The target is a nuclear transport factor 2 family protein from Acidobacteriota: MSESDNTKVVESIFANFGRGDVPGVLAALAEDVEWLIPGPSIIPYAGLRRGHEEVAQFFMALGGAVEFEQFEPREFVAQGDTIIVLGFERGRVRATEKVFDNPWAMRFQLRRRRVVSFRSYEDTAAVAAAFSPQ

The starting binder is a 66-residue minibinder built on two helices: RELTPEERALLAARESFQNHMNAAKRFDREAAAEPDEEEKRRRKAAVKIYKRVIVRNKRAHYRALQ

Here is the predicted structure of the unmutated complex.
Amino acid sequence: MSESDNTKVVESIFANFGRGDVPGVLAALAEDVEWLIPGPSIIPYAGLRRGHEEVAQFFMALGGAVEFEQFEPREFVAQGDTIIVLGFERGRVRATEKVFDNPWAMRFQLRRRRVVSFRSYEDTAAVAAAFSPQ
Amino acid sequence: RELTPEERALLAARESFQNHMNAAKRFDREAAAEPDEEEKRRRKAAVKIYKRVIVRNKRAHYRALQ
């Protein structure tokens, strides 16, 4: 079923992310992908990005800003061309040394087994607080 | 002497650049070994984009320090 195929694509994204394989993540994305991480500008990797180059820039910004202590996709829910993943992360902000706990949901929309749209839903208040020097 | 925030950012950017270039070399080798030709093409194209972004990021950091 297409839902099973789409779930495998999303699982591969998390596996490649977990081993630092940014090209492997990009290969699963449509060339015109929309990629949205929410949050205020104090979070340097937040914002809307379009296409592989900007998503690669996101991964570089994320890796430069945060060291992950935990990153756990936990529940996968599929409906049609949409995959929702519920998960959790614990990260340490390199600039402040503060740690955040961030429960999240990530929405992937796929077409022809490629992600055309990604959006994270998460505790941006917790993340933003960790980026604050105060 | 403690580093200024600007000096600390430069060192972090250098480390990040080196880590990303090392990763790009690994993934280039892995892409070349991919047996599926369509997947190989996608992965090689992605490595090319990744390398370009790494270089652009390094140049932006050097300009910010001038």
């Amino acid at each position: 079923m297409s839902e099973s195929d789409n779930t495998k694509v999303v699982e591969s994204i998390f596996a490649n992310f977990g081993r630092g394989d940014v090209p492997g993540v990009l290969a699963a994305l449509a060339e015109d992908v929309e990629w949205l991480i929410p949050g205020p500008s104090i979070i340097p990797y937040a914002g809307l990005r379009r296409g592989h180059e900007e998503v690669a820039q996101f991964f570089m910004a994320l890796g430069g800003a945060v060291e992950f202590e935990q990153f756990e996709p936990r529940e996968f829910v599929a409906q049609g061309d949409t995959i929702i993943v519920l998960g959790f992360e614990r990260g340490r902000v390199r600039a402040t040394e503060k740690v955040f706990d961030n429960p999240w949901a990530m929405r992937f929309q796929l077409r022809r087994r490629r992600v055309v749209s990604f959006r994270s839903y998460e505790d941006t208040a917790a993340v933003a607080a960790a980026f604050s020097p105060q | 002497r403690e580093l200024t925030p600007e000096e600390r950012a430069l060192l972090a950017a250098r480390e990040s650049f080196q880590n990303h270039m090392n990763a790009a070399k690994r993934f280039d080798r892995e892409a070349a070994a991919e047996p599926d030709e369509e997947e190989k093409r996608r992965r090689k194209a992605a490595v090319k984009i990744y390398k370009r972004v790494i270089v652009r990021n390094k140049r932006a950091h050097y300009r910010a320090l001038q």

The site on the target is mostly helical. One stretch contributes N16, R19, V22, P23, G24, L26 and A27, along with the loop residues G20 and D21. Another supplies H52, E53, A56, Q57 and M60, and a strand adds R114. Nonpolar side chains thus lie among charged ones. All structures and binding outcomes here are predicted from modelled complexes, not measured. Each variant is made from, and compared with, the working design, meaning the best so far. Mutations always refer to the binder.

What happens when the starting binder takes F27R in helix 1 and R42Y/R43T/V53Y in helix 2?

Prediction: The modelled interface deteriorates sharply, and the variant has no reliable placement. Originally, binder F27 rests on target G20, D21 and P23, binder R42 lies against target R114, binder R43 forms a salt bridge with target D21, and binder V53 nestles among target E53, A56, Q57 and M60. Threonine cannot keep the salt bridge, and tyrosine may crowd position 53, but this variant cannot separate the effects.

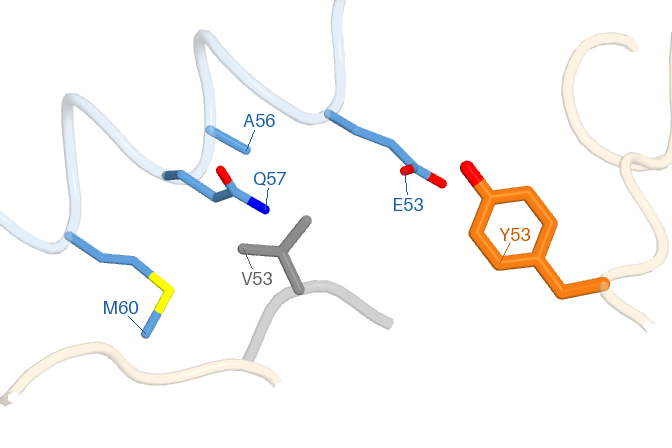
V53Y laid onto the earlier design's pose, with the old side chain gray, the new one orange, and target E53, A56, Q57 and M60 blue. These views use one predicted model apiece and draw its polar contacts as dashes; the text counts only contacts that most of the models share.

How does E39F/V53P/I54L/N57D, all in helix 2, fare?

Prediction: Again the modelled interface deteriorates greatly, leaving the binding mode uncertain. Binder E39 only grazes target A27 and R114, whereas binder V53, I54 and N57 all meet target M60. Proline lacks the backbone NH that a helix needs, and aspartate would put a charge beside a nonpolar methionine. Either could contribute.

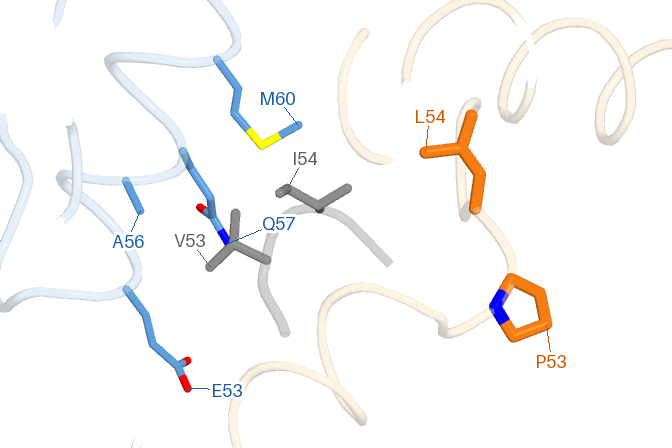
V53P and I54L laid onto the earlier design's pose, with target E53, A56, Q57 and M60.

What follows from R42E/R43P, at adjacent positions in helix 2?

Prediction: There is a large deterioration in the modelled interface, with no dependable pose. Glutamate at 42 might seem a better partner than arginine for target R114. However, proline at 43 removes the side chain that pairs with target D21 and may distort the helix, so the charge reversal cannot be judged alone.

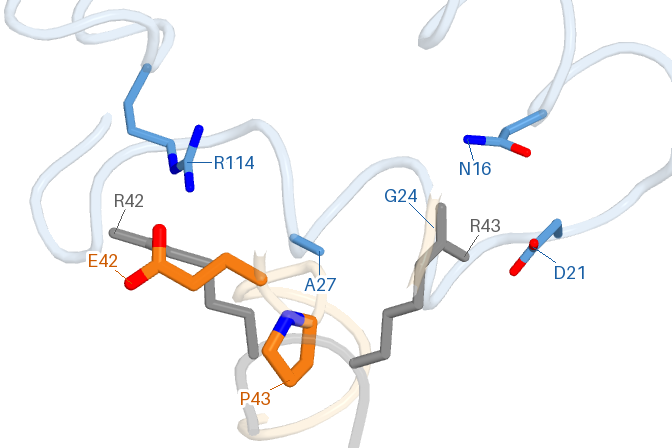
R42E and R43P laid onto the earlier design's pose, with target N16, D21, G24, A27 and R114.

What does I49M do in the middle of helix 2?

Prediction: The modelled interface deteriorates. Like isoleucine, methionine lies against target H52 and E53, and it also reaches target A56. Elsewhere, binder R8 gains contact with target A95 and E97, including a hydrogen bond to the A95 backbone, while binder A46 leaves target L26. The longer, more flexible side chain may seat the binder differently, and the added contacts bring no net benefit.

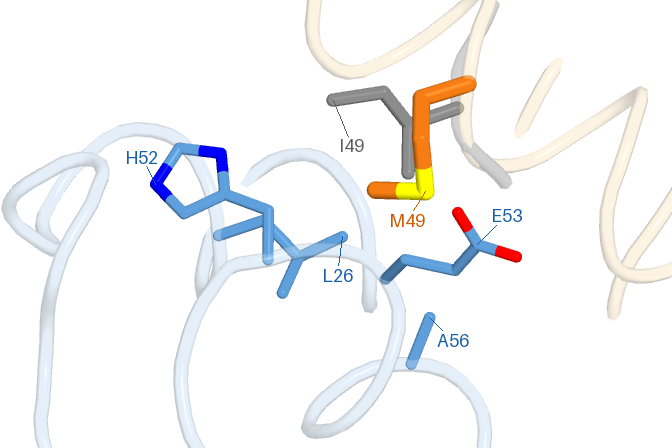
I49M with target L26, H52, E53 and A56.

How does V53Y behave on its own?

Prediction: The modelled interface deteriorates severely, and the binder can no longer be placed with confidence. Valine fits between target E53, A56, Q57 and M60, where a large aromatic ring probably lacks room. This mutation alone could account for the first variant's result, though that does not clear its companions.

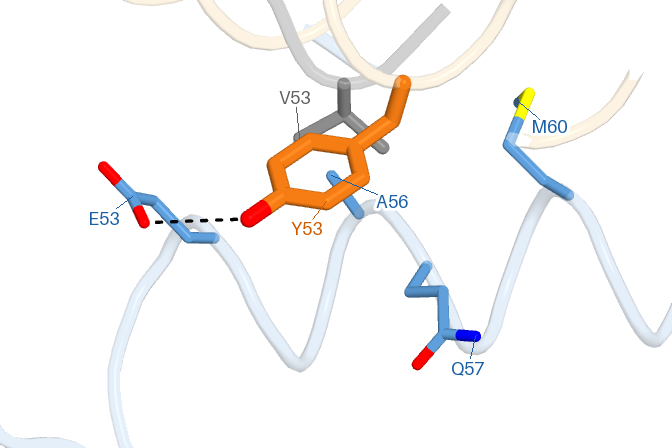
V53Y with target E53, A56, Q57 and M60.

What is the effect of Q18N in helix 1?

Prediction: The modelled interface improves, and Q18N enters the working design. Neither glutamine nor the shorter asparagine makes lasting contact with the target, so the contacts do not explain the gain.

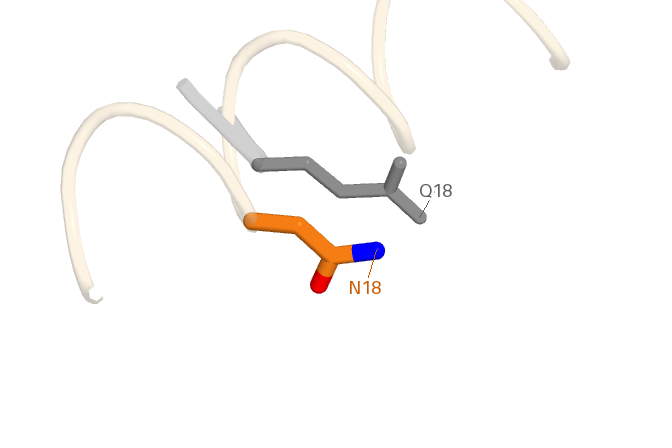
Q18N, with no target residue near enough to be drawn.

What comes of H20R/R52L, with one mutation in each helix?

Prediction: A steep deterioration leaves the modelled interface without a trustworthy arrangement. In the working design, binder H20 leans on target M60, and binder R52 forms a salt bridge with target E53. Leucine cannot pair with that glutamate, and arginine brings a long, charged side chain toward the methionine. Their separate costs are unknown.

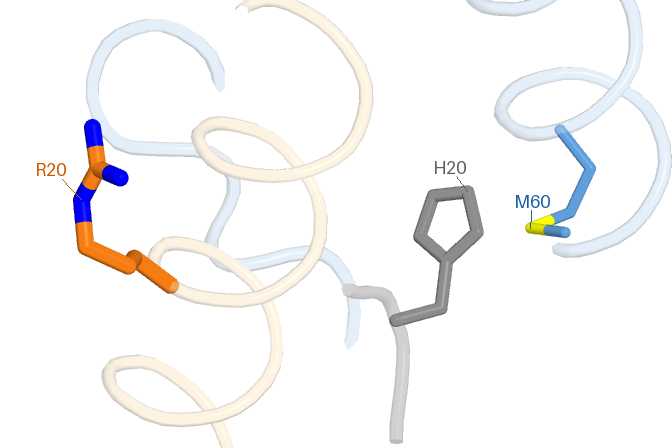
H20R laid onto the earlier design's pose, with target M60.

How does the binder respond to A9E/L11R/N19Y in helix 1 together with N57S in helix 2?

Prediction: This variant improves the modelled interface and becomes the working design. Binder positions 9, 11 and 19 have no stable target contact before or after. At 57, asparagine sits against target M60, while the smaller serine only brushes it. Less crowding there, or more polar surface at 9 and 11, might help, but no single mutation can take the credit.

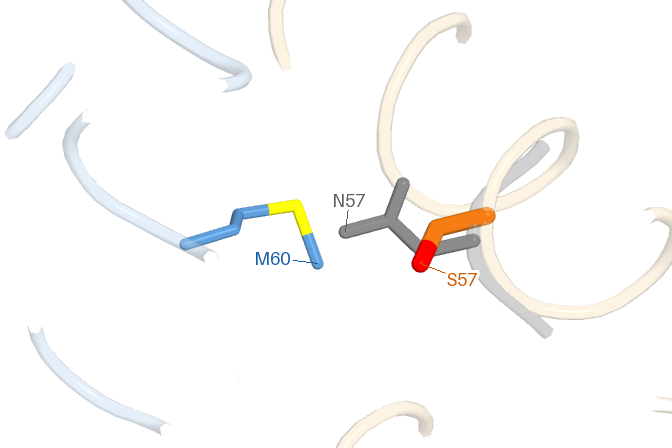
N57S with target M60.

Where does S16V/F27L/I49V/I54L, spread across both helices, lead?

Prediction: The modelled interface deteriorates markedly. Binder L27 keeps target D21 and P23 but loses G20, and position 16 gives up a faint touch on target M60. Binder V49 still meets target H52 and E53, and binder L54 still meets target M60, which binder Y50 now reaches too. With most partners retained, the loss may reflect a poorer fit of side-chain shapes.

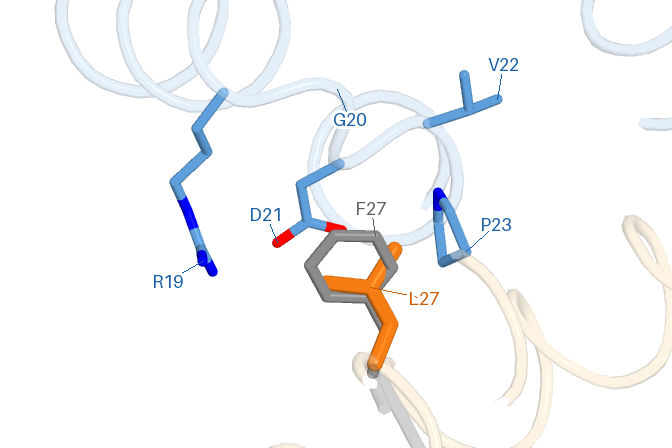
F27L with target R19, G20, D21, V22 and P23.

What results from D28E in helix 1 combined with H61R in helix 2?

Prediction: An improvement in the modelled interface carries both mutations forward. Neither position engages the target steadily, before or after, yet other contacts shift. Binder I49 trades target E53 for L26, binder H20 leaves target M60, and binder F27 leaves target G20. Glutamate and arginine generally suit helices better than aspartate and histidine, so the effect may be indirect, perhaps favoring the nonpolar pairing of isoleucine with leucine.

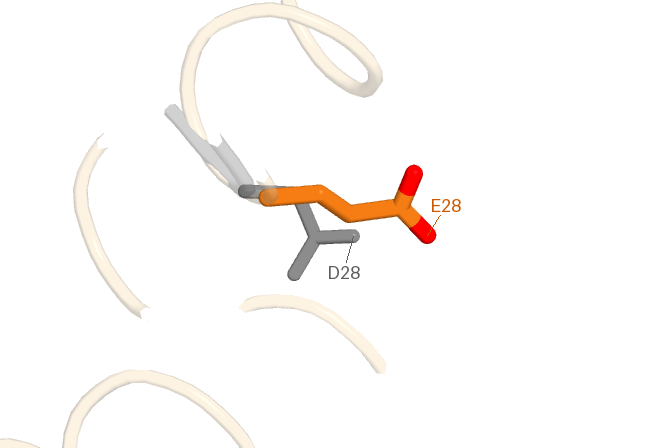
D28E, with no target residue within drawing distance.

What does F27M do in helix 1?

Prediction: Here the modelled interface deteriorates. Phenylalanine covers target D21 and P23, while methionine retains only P23. Aromatic rings often stack well against proline, and a flexible chain probably covers this patch less effectively.

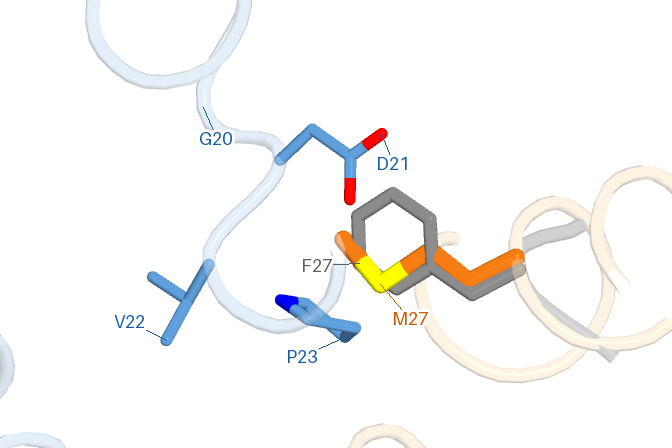
F27M with target G20, D21, V22 and P23.

How does F27W/I49L compare with the working design?

Prediction: The pair makes the modelled interface deteriorate. Tryptophan keeps target D21 and P23 and extends to G20. Leucine at 49 keeps target H52 but exchanges L26 for E53. Either the larger ring or the altered branching could be responsible, and wider coverage at 27 is not enough to bring a gain.

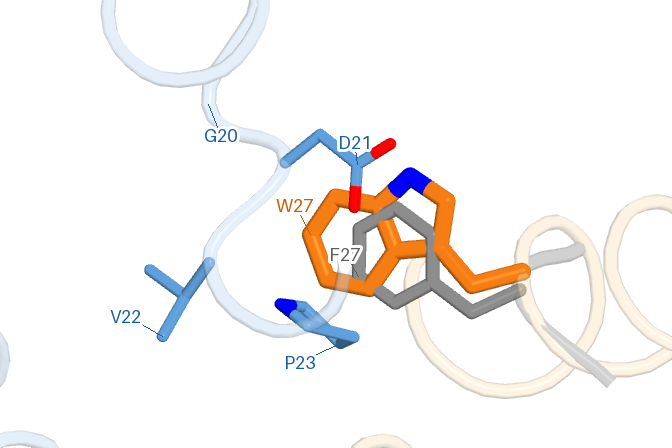
F27W with target G20, D21, V22 and P23.

What happens with R1M/S16N, at the binder's N-terminus and in helix 1?

Prediction: The modelled interface deteriorates. Position 1 stays clear of the target, while binder N16 gains a glancing contact with target M60. Binder H20 returns to target M60, binder F27 returns to target G20, and binder I49 moves from target L26 back to E53. This reverses the shift seen with D28E/H61R, suggesting that the seating with I49 on L26 is preferable.

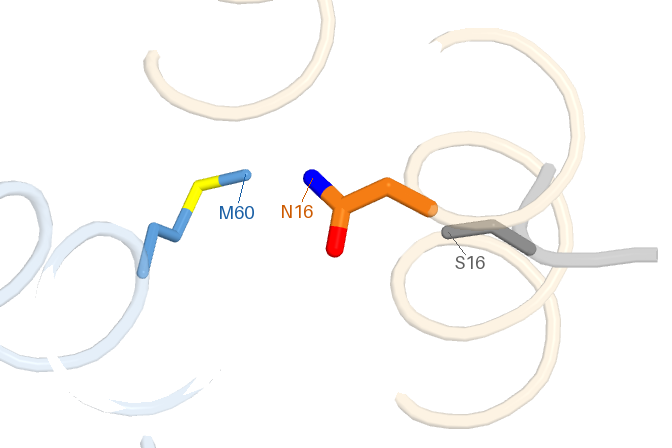
S16N with target M60.

What is the outcome of R42W/S57F, both in helix 2?

Prediction: The modelled interface deteriorates substantially. In the working design, binder R42 donates a hydrogen bond to the backbone of target A27, despite lying near the like-charged target R114. Tryptophan spreads over target A27, A30, E31, H52 and R114 but loses that bond. Binder F57 meets target M60, as serine now does in the working design. Binder A46 gains target A27, while the salt bridge from binder R43 to target D21 disappears. Extra bulk apparently fails to replace the polar links.

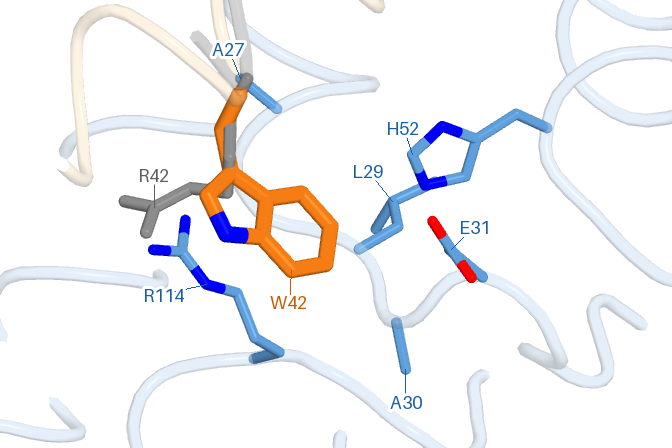
R42W with target A27, L29, A30, E31, H52 and R114.

How does E38A/R43F/I49F/Y50F in helix 2 turn out?

Prediction: Deterioration of the modelled interface is severe, and no convincing pose emerges. Binder E38 only skims target R114, but the other residues are more involved: R43 pairs with target D21, I49 fits against target L26 and H52, and Y50 covers target V22 and P23. The lost charge at 43, the added bulk at 49 and the missing hydroxyl at 50 are all possible causes.

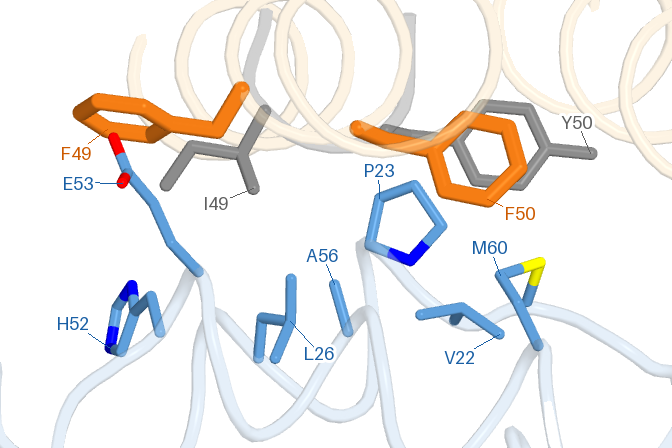
I49F and Y50F laid out with target V22, P23, L26, H52, E53, A56 and M60.

What does F27L/R42I, one mutation per helix, bring?

Prediction: The modelled interface deteriorates by a wide margin. Binder L27 still meets target D21 and P23. Binder I42 touches target A27 but loses the backbone hydrogen bond and the contact with target R114. Binder R43 now lies against target A27 and gives up its salt bridge to D21, and binder V53 leaves target E53. Both polar links also vanish with R42W/S57F, hinting that R42 helps position its neighbor, although neither variant isolates it.

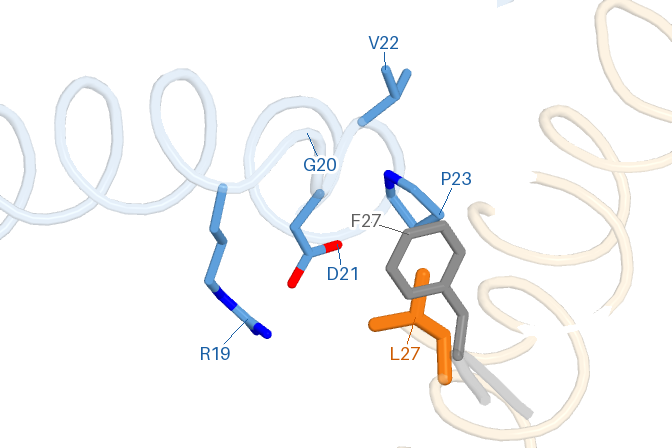
F27L with target R19, G20, D21, V22 and P23.

The best design overall carries A9E/L11R/Q18N/N19Y/D28E/N57S/H61R: RELTPEERELRAARESFNYHMNAAKRFEREAAAEPDEEEKRRRKAAVKIYKRVIVRSKRARYRALQ

Its modelled interface is confidently placed and far better than the starting one. Of the mutated positions, only 57 touches the target, so much of the predicted gain may be indirect.

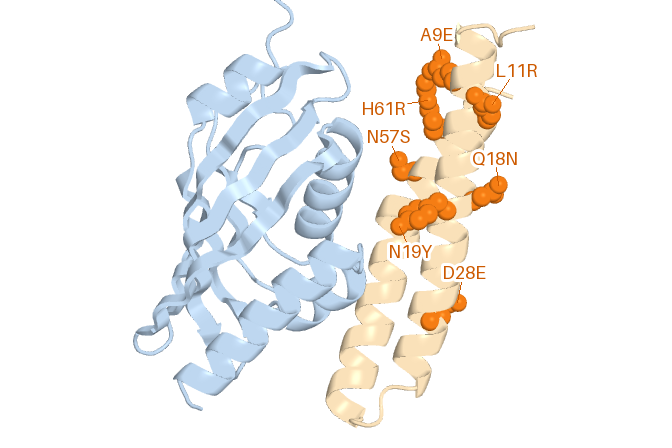
The final complex, with the target pale blue, the binder pale orange, and the side chains that differ from the start as orange spheres.

For this target, the predictions favor a closely fitted nonpolar center. Binder F27 and Y50 supply aromatic rings around target P23, supported by the small A46 and V47. Binder I49 offers a branched side chain to target L26 and H52, V53 a compact one near target A56, and I54 a nonpolar one to target V22 and M60. A small serine at 57 is compatible with target M60. Single mutations support keeping F27, I49 and V53, while the evidence elsewhere is less direct.

Around that center, the predictions favor retaining binder arginines: R42 for the backbone of target A27, R43 for target D21, and R52 for target E53. Binder E30 also pairs with target R19, though no variant tests it. They disfavor tyrosine at 53, methionine at 27 or 49, and combinations that put proline into helix 2 or strip out those arginines. A side chain that touches more of this target does not necessarily give a better modelled interface.